# Designing a minibinder against ribosomal protein bS18-alanine N-acetyltransferase

Target, from Loigolactobacillus: MKIWQPEKTLLIAQAETLAATCYHLAMAGYRDGSPWSVATFTSNLQAAQQHYLFLKQGDTLCGFLSYSQVLDEIEITNIVVAPAWQQQGWAWFLWQEWLASLPSAQLFLEVRASNTPAYQLYQKLGFTVIGRRKAYYQVPVEDAILMKKEWKVQ

Starting design, a 74-residue minibinder and the first reference: MSFRELLEKAKKYMDGVEDVNDFDTVVELKIHLTALAAKDEEAREVLRNFLSKPISPEEFYEKLKKYVDEKLGQ

The two are predicted to dock like this:
């Protein structure tokens, strides 16, 4: 299992194929399926401020973390691990490798209120709750918990 | 879909649909806003406000539309 962080030029060149892969990973890996359509993944992959890290085993993509960055403000937009690899520490590995690659930044994320495993992971990573956005998620309708972490390079 | 088309779609859903927002539309709007935020501090403030405070998608839409009308829609 390796981290693969393609450059934006590669993400743009392979956007349709990678979007399909990200959609299928999210459909399988999130309890409630993918929050984004294939078209939205395609748009996101092509956008200059959006970045992707993949878990890769051989030629197979096993999970990903996607994030947006403007200066020192970062939003984590997706983190998913394929079911066959869940509960084996790969989400934690992806997070730690990603954090180590970042400059000092303020990190923001949103999580479904019912997603206790992800919420507990984010608390262990040092995120704190900053609010609750009512009925933010769809299919099913559900509140989002907003969380923030201050990341400082050591 | 263009940024203006996304804003019009978001307004239509928020004005007429009590229990539904289009989550893809919110995400697409954030993609456009993030690109603007890279070049404009006012756009960055709109983005930060959404990321850091529990404002509704409707409030986000209204602040974003105000920004667009004042800065881009001359």
């Amino acid at each position: 299992m390796k981290i693969w962080q393609p450059e934006k030029t590669l993400l743009i060149a392979q956007a349709e194929t990678l979007a399909a892969t990200c959609y299928h990973l999210a459909m399988a890996g999130y309890r409630d399926g993918s929050p984004w359509s294939v078209a939205t993944f395609t748009s996101n992959l092509q956008a200059a401020q959006q970045h992707y890290l993949f878990l890769k085993q051989g030629d197979t993509l096993c999970g990903f973390l996607s994030y947006s960055q403007v200066l020192d403000e970062i939003e984590i937009t997706n983190i998913v691990v394929a079911p066959a690899w869940q509960q084996q520490g790969w989400a934690w590995f992806l997070w730690q490798e990603w954090l180590a690659s970042l400059p000092s930044a303020q990190l923001f994320l949103e999580v479904r209120a019912s997603n206790t495993p992800a919420y507990q992971l984010y608390q262990k990573l040092g995120f704190t709750v900053i609010g609750r956005r009512k009925a933010y998620y769809q299919v099913p309708v559900e509140d989002a918990i907003l969380m923030k972490k201050e990341w400082k390079v050591q | 879909m263009s940024f203006r088309e996304l804003l019009e779609k978001a307004k239509k859903y928020m004005d007429g649909v009590e229990d539904v927002n289009d989550f893809d539309t919110v995400v697409e709007l954030k993609i456009h806003l993030t690109a603007l935020a890279a070049k404009d501090e006012e756009a960055r403030e709109v983005l930060r406000n959404f990321l850091s405070k529990p404002i509704s998608p409707e409030e986000f839409y209204e602040k974003l539309k105000k920004y667009v009308d004042e800065k881009l829609g001359q």

Every structure and every binding outcome described here was computed, not measured in a laboratory.

## p.Asn21Tyr + p.Leu47Gly

Asn21 sits in the loop before the binder's second helix, grazing the target's Tyr136 and Gln138. Leu47, in helix 3, makes only slight contact with the target's Val70. Introduce p.Asn21Tyr + p.Leu47Gly and what you get is no predicted shift in binding. The reference stays as it was. Tyr21 now packs against Tyr136 and Gln138, and its side chain hydrogen-bonds to the backbone of Tyr136, while Gly47 has no steady contact. The new contacts may add little, or they may be offset by the loss of leucine; the pair can't say which.

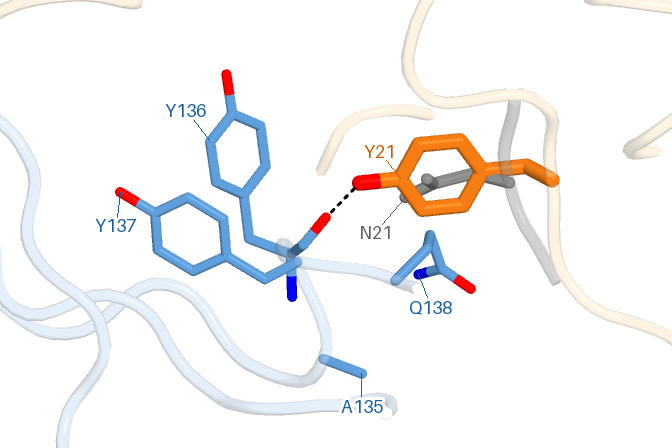
p.Asn21Tyr beside target residues Tyr136 and Gln138, with the old side chain in gray, the new one in orange and the target's residues in blue. Dashes in these pictures mark polar contacts in a single prediction; the text goes by what most predictions agree on, which may be fewer bonds.

## p.Phe23Tyr + p.Ala38Leu

Phe23, on helix 2, packs into an aromatic patch of the target formed by Pro35, Trp36, Tyr136 and Tyr137. Ala38, further along the same helix, rests on the target's Gln49. The double substitution p.Phe23Tyr + p.Ala38Leu is worth a look, because it doesn't move predicted binding to the target. The reference is kept. Tyr23 holds all four of phenylalanine's contacts, probably because it is also a flat aromatic ring. Leu38 trades Gln49 for Val70.

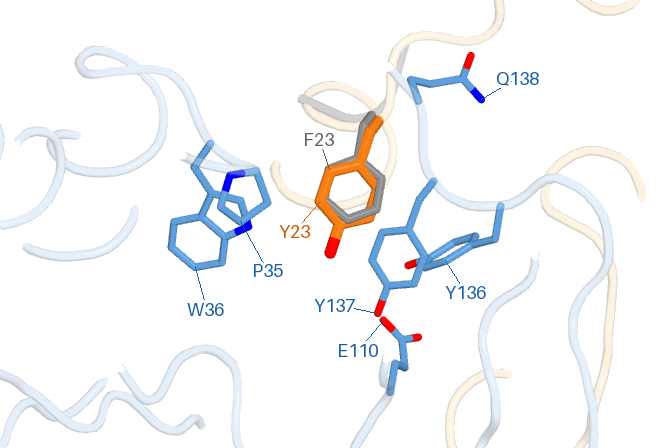
p.Phe23Tyr among target residues Pro35, Trp36, Tyr136 and Tyr137.

## p.Phe23Trp + p.Lys53Tyr

Phe23 is changed again, this time to the largest aromatic residue. Lys53, in the loop after helix 3, contributes a backbone hydrogen bond to the target's Arg133. By the model's reckoning, the p.Phe23Trp + p.Lys53Tyr variant is a weaker binder than the running best, which is retained. Trp23 still packs on Tyr136 and Tyr137 but loses Pro35 and Trp36, perhaps because its bulk fits less well. Tyr53 keeps the backbone bond. Elsewhere, Glu28 and Ser52 lose packing on the target's Thr40 and Phe108. Since the two substitutions came together, neither can be blamed alone.

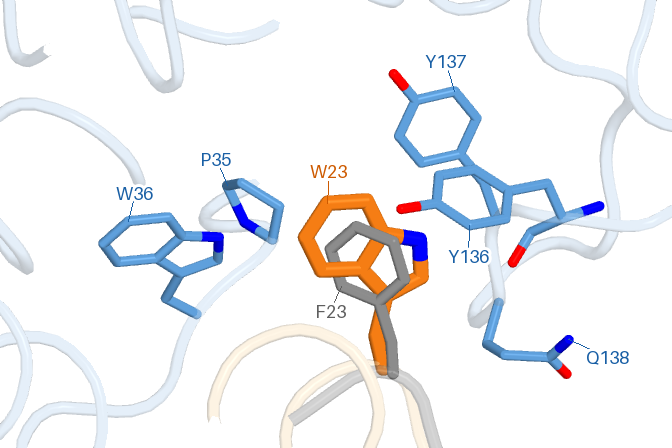
p.Phe23Trp with target residues Pro35, Trp36, Tyr136 and Tyr137.

## p.Asn21Trp + p.Leu51Trp

Asn21 is the loop residue grazing Tyr136 and Gln138. Leu51, on helix 3, packs on the target's Glu75 and Phe108. In silico, p.Asn21Trp + p.Leu51Trp should not alter affinity for the target, and the reference doesn't change. Trp21 packs on Tyr136. Trp51 keeps both of leucine's contacts, adds packing on Glu73 and hydrogen-bonds to Glu75, yet Glu28 loses its packing on Thr40. More contact doesn't translate into a predicted gain here.

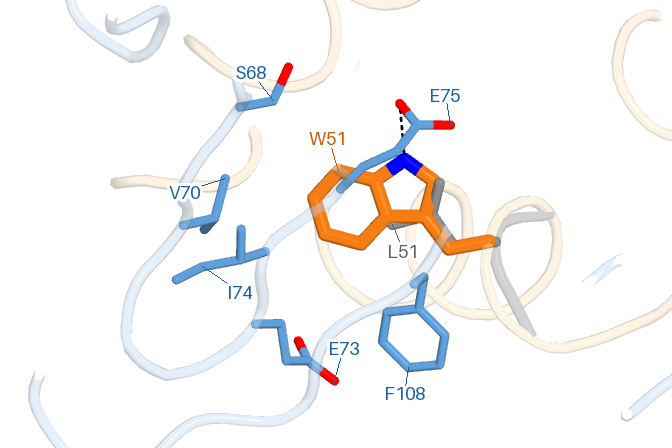
p.Leu51Trp near target residues Glu73, Glu75 and Phe108.

## p.Asp24Lys + p.Leu47Pro

Asp24, near the start of helix 2, hydrogen-bonds through its side chain to the backbone of the target's Ser37 and to the side chains of Ser37 and Thr40. Leu47 is the helix 3 residue that lightly touches Val70. Introduce p.Asp24Lys + p.Leu47Pro and what you get is a large predicted decline in binding, so the reference stands. The model can't place this variant reliably, which leaves no new contacts to read. Lysine reverses the charge at position 24, and proline tends to disrupt helices; either could plausibly do the damage.

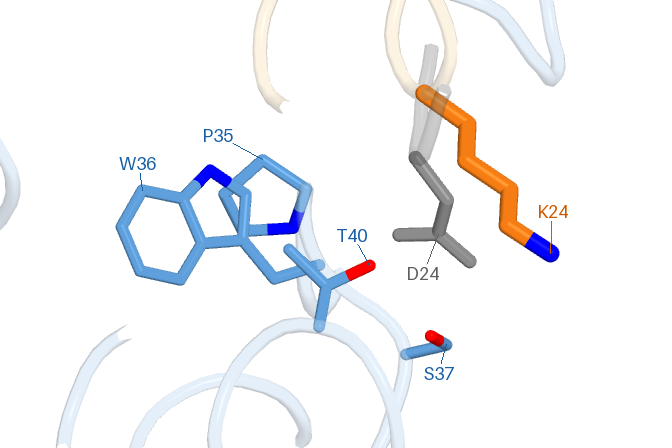
p.Asp24Lys at target residues Ser37 and Thr40.

## p.Val20Ser + p.Lys30His

Val20, in the loop before helix 2, brushes the target's Gln138. Lys30, on helix 2, forms salt bridges with two target acids, Glu75 and Glu110. The pair p.Val20Ser + p.Lys30His is worth a look, because it severely impairs predicted binding to the target. The reference is unchanged. Ser20 still brushes Gln138, but His30 is left with only a hydrogen bond to Glu75. Histidine is often uncharged, so it may answer two acids less well than lysine, though the serine change can't be excluded as a contributor.

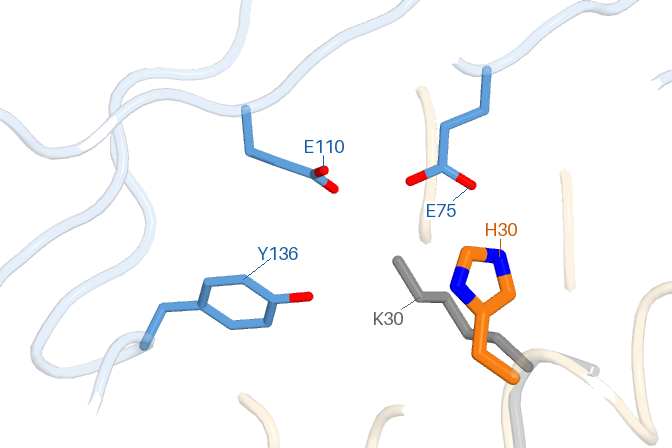
p.Lys30His facing target residues Glu75 and Glu110.

## p.Arg44Val

Arg44, on helix 3, packs on the target's Val70 and Leu71 and forms salt bridges with Asp72 and Glu73. By the model's reckoning, the p.Arg44Val variant is as good a binder as the running best, which remains in place. Val44 packs only on Leu71, while the binder's Thr34 gains packing on Val70. Two salt bridges vanish at no predicted cost, so this arginine's charge seems to contribute little overall.

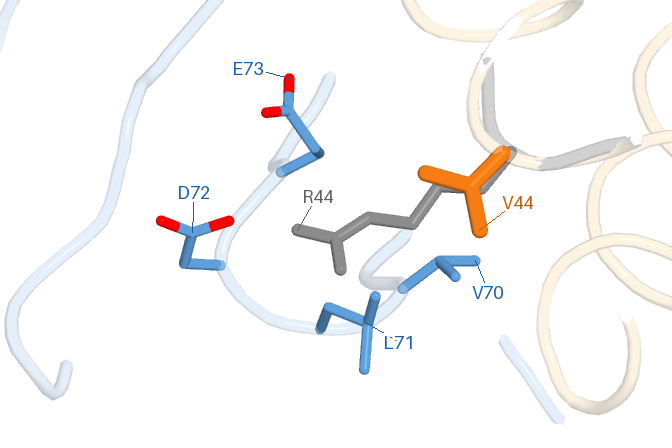
p.Arg44Val beside target residues Val70, Leu71, Asp72 and Glu73.

## p.Ile31Met

Ile31, on helix 2, packs on the target's Ser43 and Asn44. In silico, p.Ile31Met should not alter affinity for the target, and the reference carries on. Met31 reaches Ala47 and Gln50 as well, in keeping with its longer side chain. Meanwhile Glu28 loses its packing on Thr40 and its hydrogen bond to Ser43, which may cancel any benefit.

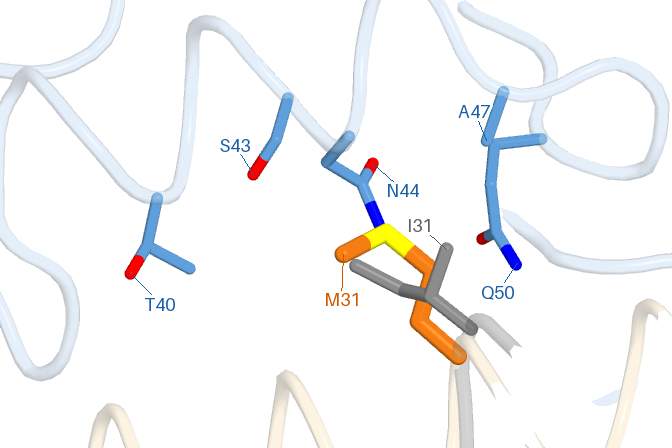
p.Ile31Met over target residues Ser43, Asn44, Ala47 and Gln50.

## p.Asn21Asp + p.Leu51Phe

Both positions have been changed before, each time to something bulky: Asn21 by Tyr136 and Gln138, Leu51 against Glu75 and Phe108. Introduce p.Asn21Asp + p.Leu51Phe and what you get is a predicted decline in binding. The reference is kept. Phe51 preserves both leucine contacts, and Asp21 lightly touches Gln138 alone. Glu28 again loses its packing on Thr40, a loss also seen in variants that held level. The contacts don't settle the cause.

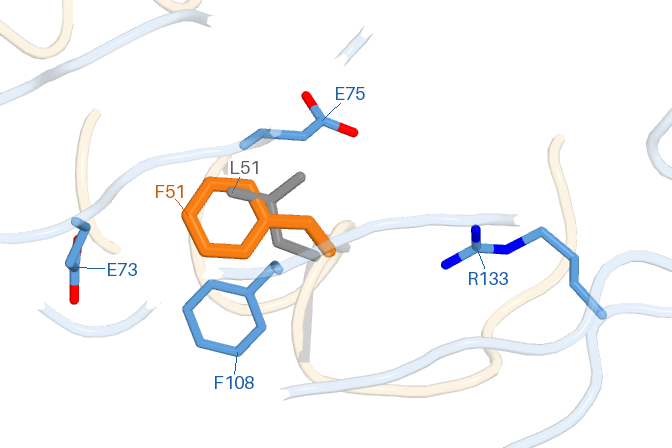
p.Leu51Phe with target residues Glu75 and Phe108.

## p.Lys30Phe + p.Arg48Gln

Lys30 bridges the target's Glu75 and Glu110. Arg48, on helix 3, packs on Glu73 and forms a salt bridge with it. The combination p.Lys30Phe + p.Arg48Gln is worth a look, because it severely impairs predicted binding to the target. The reference doesn't move. No trustworthy placement emerges for the variant, so its contacts can't be described. Together the substitutions remove two positive charges that faced acidic residues, a plausible reason for the drop, but their shares can't be separated.

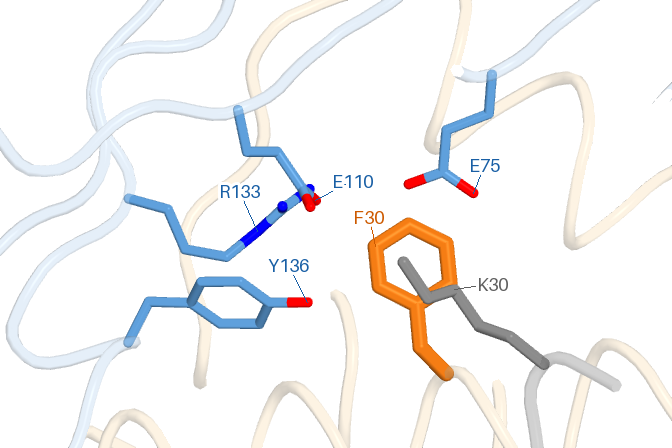
p.Lys30Phe, laid onto the earlier design's pose, near target residues Glu75 and Glu110.

## p.Ile55Arg

Ile55, in the loop between helices 3 and 4, makes a backbone hydrogen bond to the target's Arg133. By the model's reckoning, the p.Ile55Arg variant is a weaker binder than the running best, so the reference holds. Arg55 keeps the same backbone bond, and the contacts show no loss that would explain the result. One possibility is that a second positive charge close to the target's Arg133 is unwelcome.

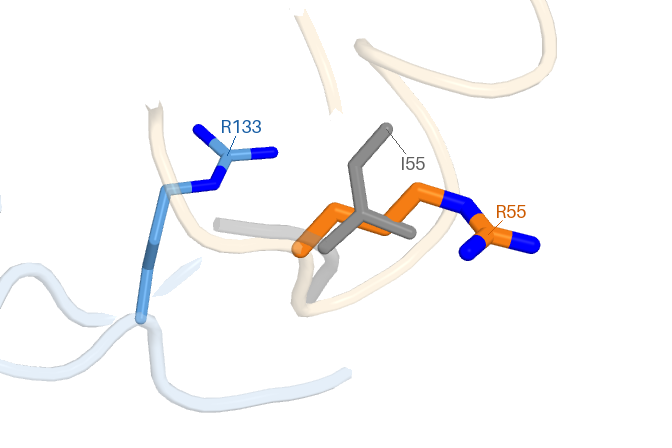
p.Ile55Arg next to target residue Arg133.

## p.Pro54Phe

Pro54, in the same loop, packs on the target's Gly131 and Arg132. In silico, p.Pro54Phe should raise affinity for the target, and this variant becomes the new reference. Phe54 retains Arg132 but gives up Gly131. Elsewhere the changes are mixed: Asp24 gains packing on Ser37 and Thr34 moves from Gln49 to Val70, while Glu28 loses packing on Thr40 and Arg44 on Val70. That tally doesn't clearly account for the improvement.

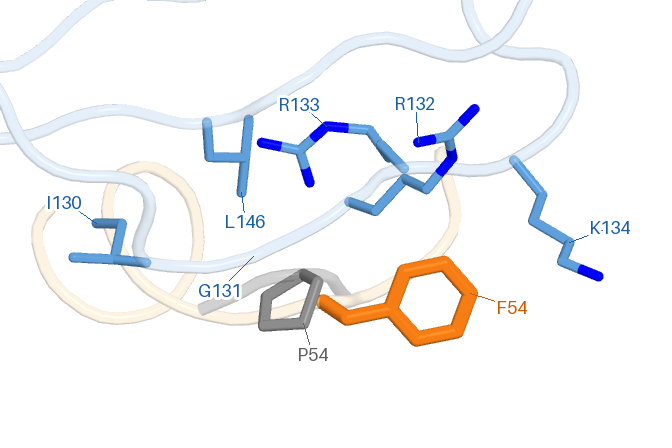
p.Pro54Phe with target residues Gly131 and Arg132.

## p.Leu6Glu + p.Phe54Pro

Leu6, on helix 1, has no steady contact with the target. Phe54 packs on Arg132, and changing it to proline restores the original residue. Introduce p.Leu6Glu + p.Phe54Pro and what you get is a further predicted improvement in binding, so this variant takes over as the reference. Glu6 doesn't steadily touch the target either. Pro54 still packs on Arg132, and the backbone hydrogen bond from Lys53 to Arg133 is present. Nothing at the interface plainly explains the gain.

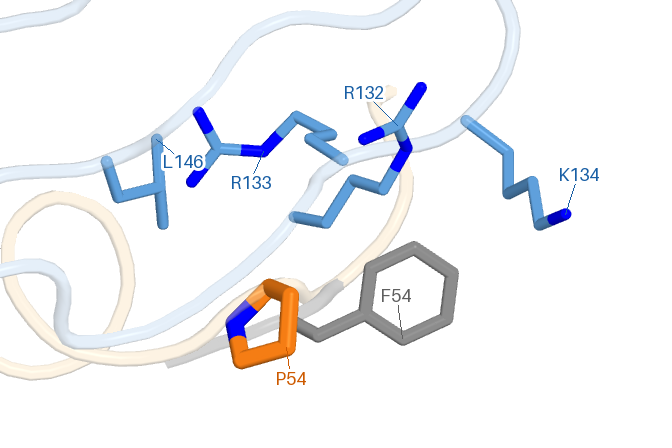
p.Phe54Pro at target residue Arg132.

## p.Asp24Asn

In the new reference, Asp24 keeps its hydrogen bonds to the target's Ser37 and Thr40 and also packs on Ser37. The substitution p.Asp24Asn is worth a look, because it doesn't move predicted binding to the target. The reference remains. Asn24 preserves those hydrogen bonds, adds one to the backbone of Pro35 and packs on Trp36. Asparagine is similar in size and still polar, so the negative charge itself seems unnecessary.

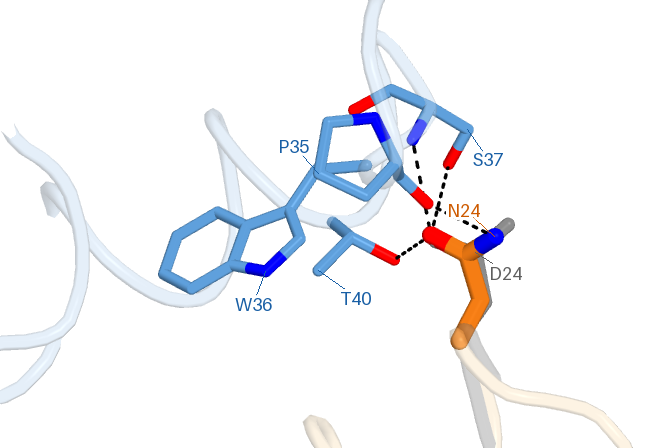
p.Asp24Asn among target residues Pro35, Trp36, Ser37 and Thr40.

## p.Glu28Asp

Glu28, on helix 2, hydrogen-bonds to the target's Thr40 and Ser43. By the model's reckoning, the p.Glu28Asp variant is as good a binder as the running best, and the reference is retained. Asp28 makes only faint contact with either residue, as might be expected of a shorter side chain. Those hydrogen bonds therefore appear to be worth little.

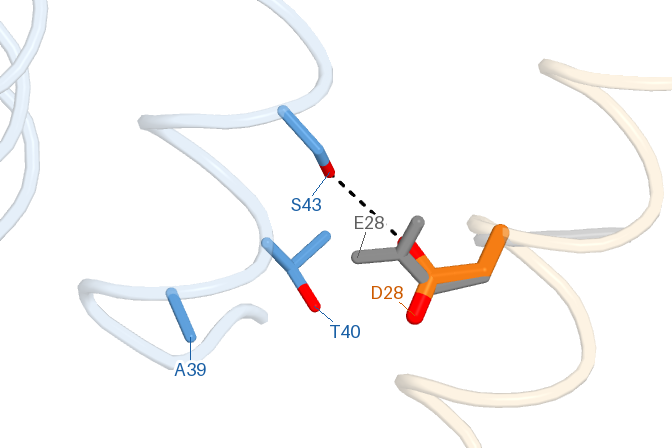
p.Glu28Asp near target residues Thr40 and Ser43.

## p.Arg48His + p.Leu51Phe

Arg48 packs on and salt-bridges the target's Glu73, while Leu51 packs on Glu75 and Phe108. In silico, p.Arg48His + p.Leu51Phe should not alter affinity for the target. The reference stays. His48 still packs on Glu73 and hydrogen-bonds to it, and Phe51 keeps both leucine contacts, though Ser52 loses Phe108. Preserved polar and aromatic contacts may be enough here. Phenylalanine at 51 is evidently not harmful in every setting.

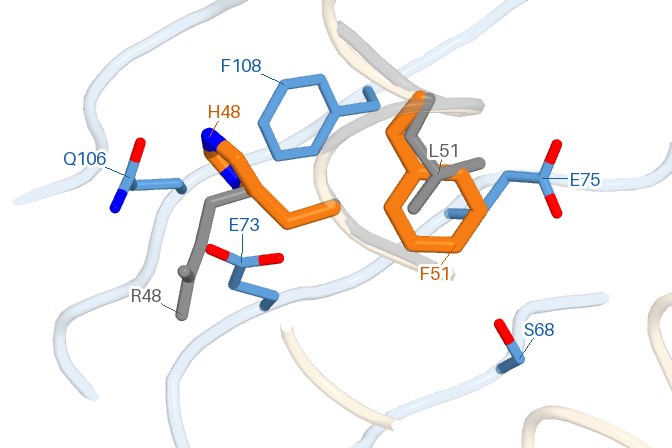
p.Arg48His and p.Leu51Phe with target residues Glu73, Glu75 and Phe108.

## p.Asp24Asn + p.Ile31Met

Asp24 holds Ser37 and Thr40, and Ile31 packs on Ser43 and Asn44. Introduce p.Asp24Asn + p.Ile31Met and what you get is no predicted shift in binding, leaving the reference in place. Asn24 makes the same contacts it makes alone, and Met31 simply matches isoleucine's. Asn21 and Phe23 gain backbone hydrogen bonds to the target's Gln138, again without a predicted benefit.

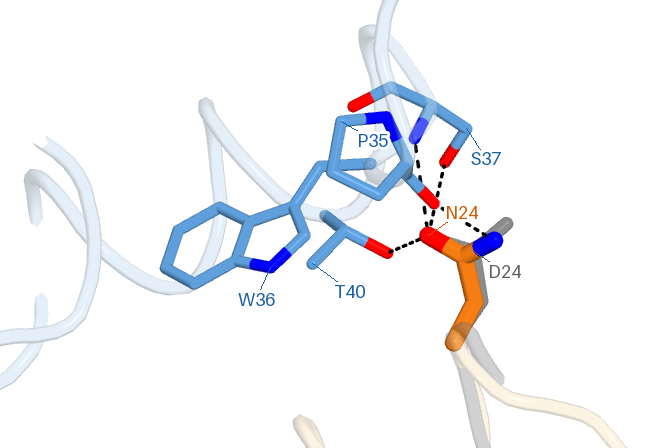
p.Asp24Asn with target residues Pro35, Trp36, Ser37 and Thr40.

## The best design

The best design is the p.Leu6Glu + p.Phe54Pro variant. With proline restored at 54, it differs from the starting design only by p.Leu6Glu, and its predicted binding is far better. That comparison isolates the credit to Glu6, although its contacts offer no explanation.

Best design: MSFREELEKAKKYMDGVEDVNDFDTVVELKIHLTALAAKDEEAREVLRNFLSKPISPEEFYEKLKKYVDEKLGQ

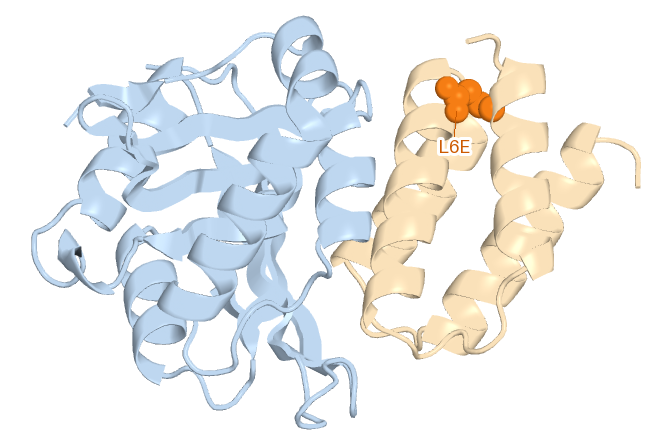
The whole final complex, with the target in pale blue, the binder in pale orange and the side chains that differ from the starting design as orange spheres.

## What this target wants from a binder

The predictions favor a flat aromatic at position 23, against the target's Pro35, Trp36, Tyr136 and Tyr137. Phenylalanine and tyrosine both serve; tryptophan is doubtful, having been tried only alongside another change. Position 24 suits a small polar side chain that can hydrogen-bond to Ser37 and Thr40, whether aspartate or asparagine. Lysine there is best avoided, though it was tested only with a proline in helix 3.

Position 30 wants a lysine facing Glu75 and Glu110. Both variants that replaced it fell sharply, each with a partner substitution that leaves some doubt. At 48, arginine or histidine can meet Glu73. Position 51 accepts leucine or a large aromatic against Glu75 and Phe108, but phenylalanine paired with aspartate at 21 did worse.

Other contacts look negotiable. Position 31 takes isoleucine or methionine, 28 takes glutamate or aspartate, and the salt bridges from Arg44 can be lost. In the loop near Arg133, keep isoleucine at 55 rather than arginine. Phenylalanine at 54 helped the starting design but was never tried alone with Glu6. Glu6 itself is a reminder to look beyond the interface: the largest predicted gain came from a residue that doesn't steadily touch the target.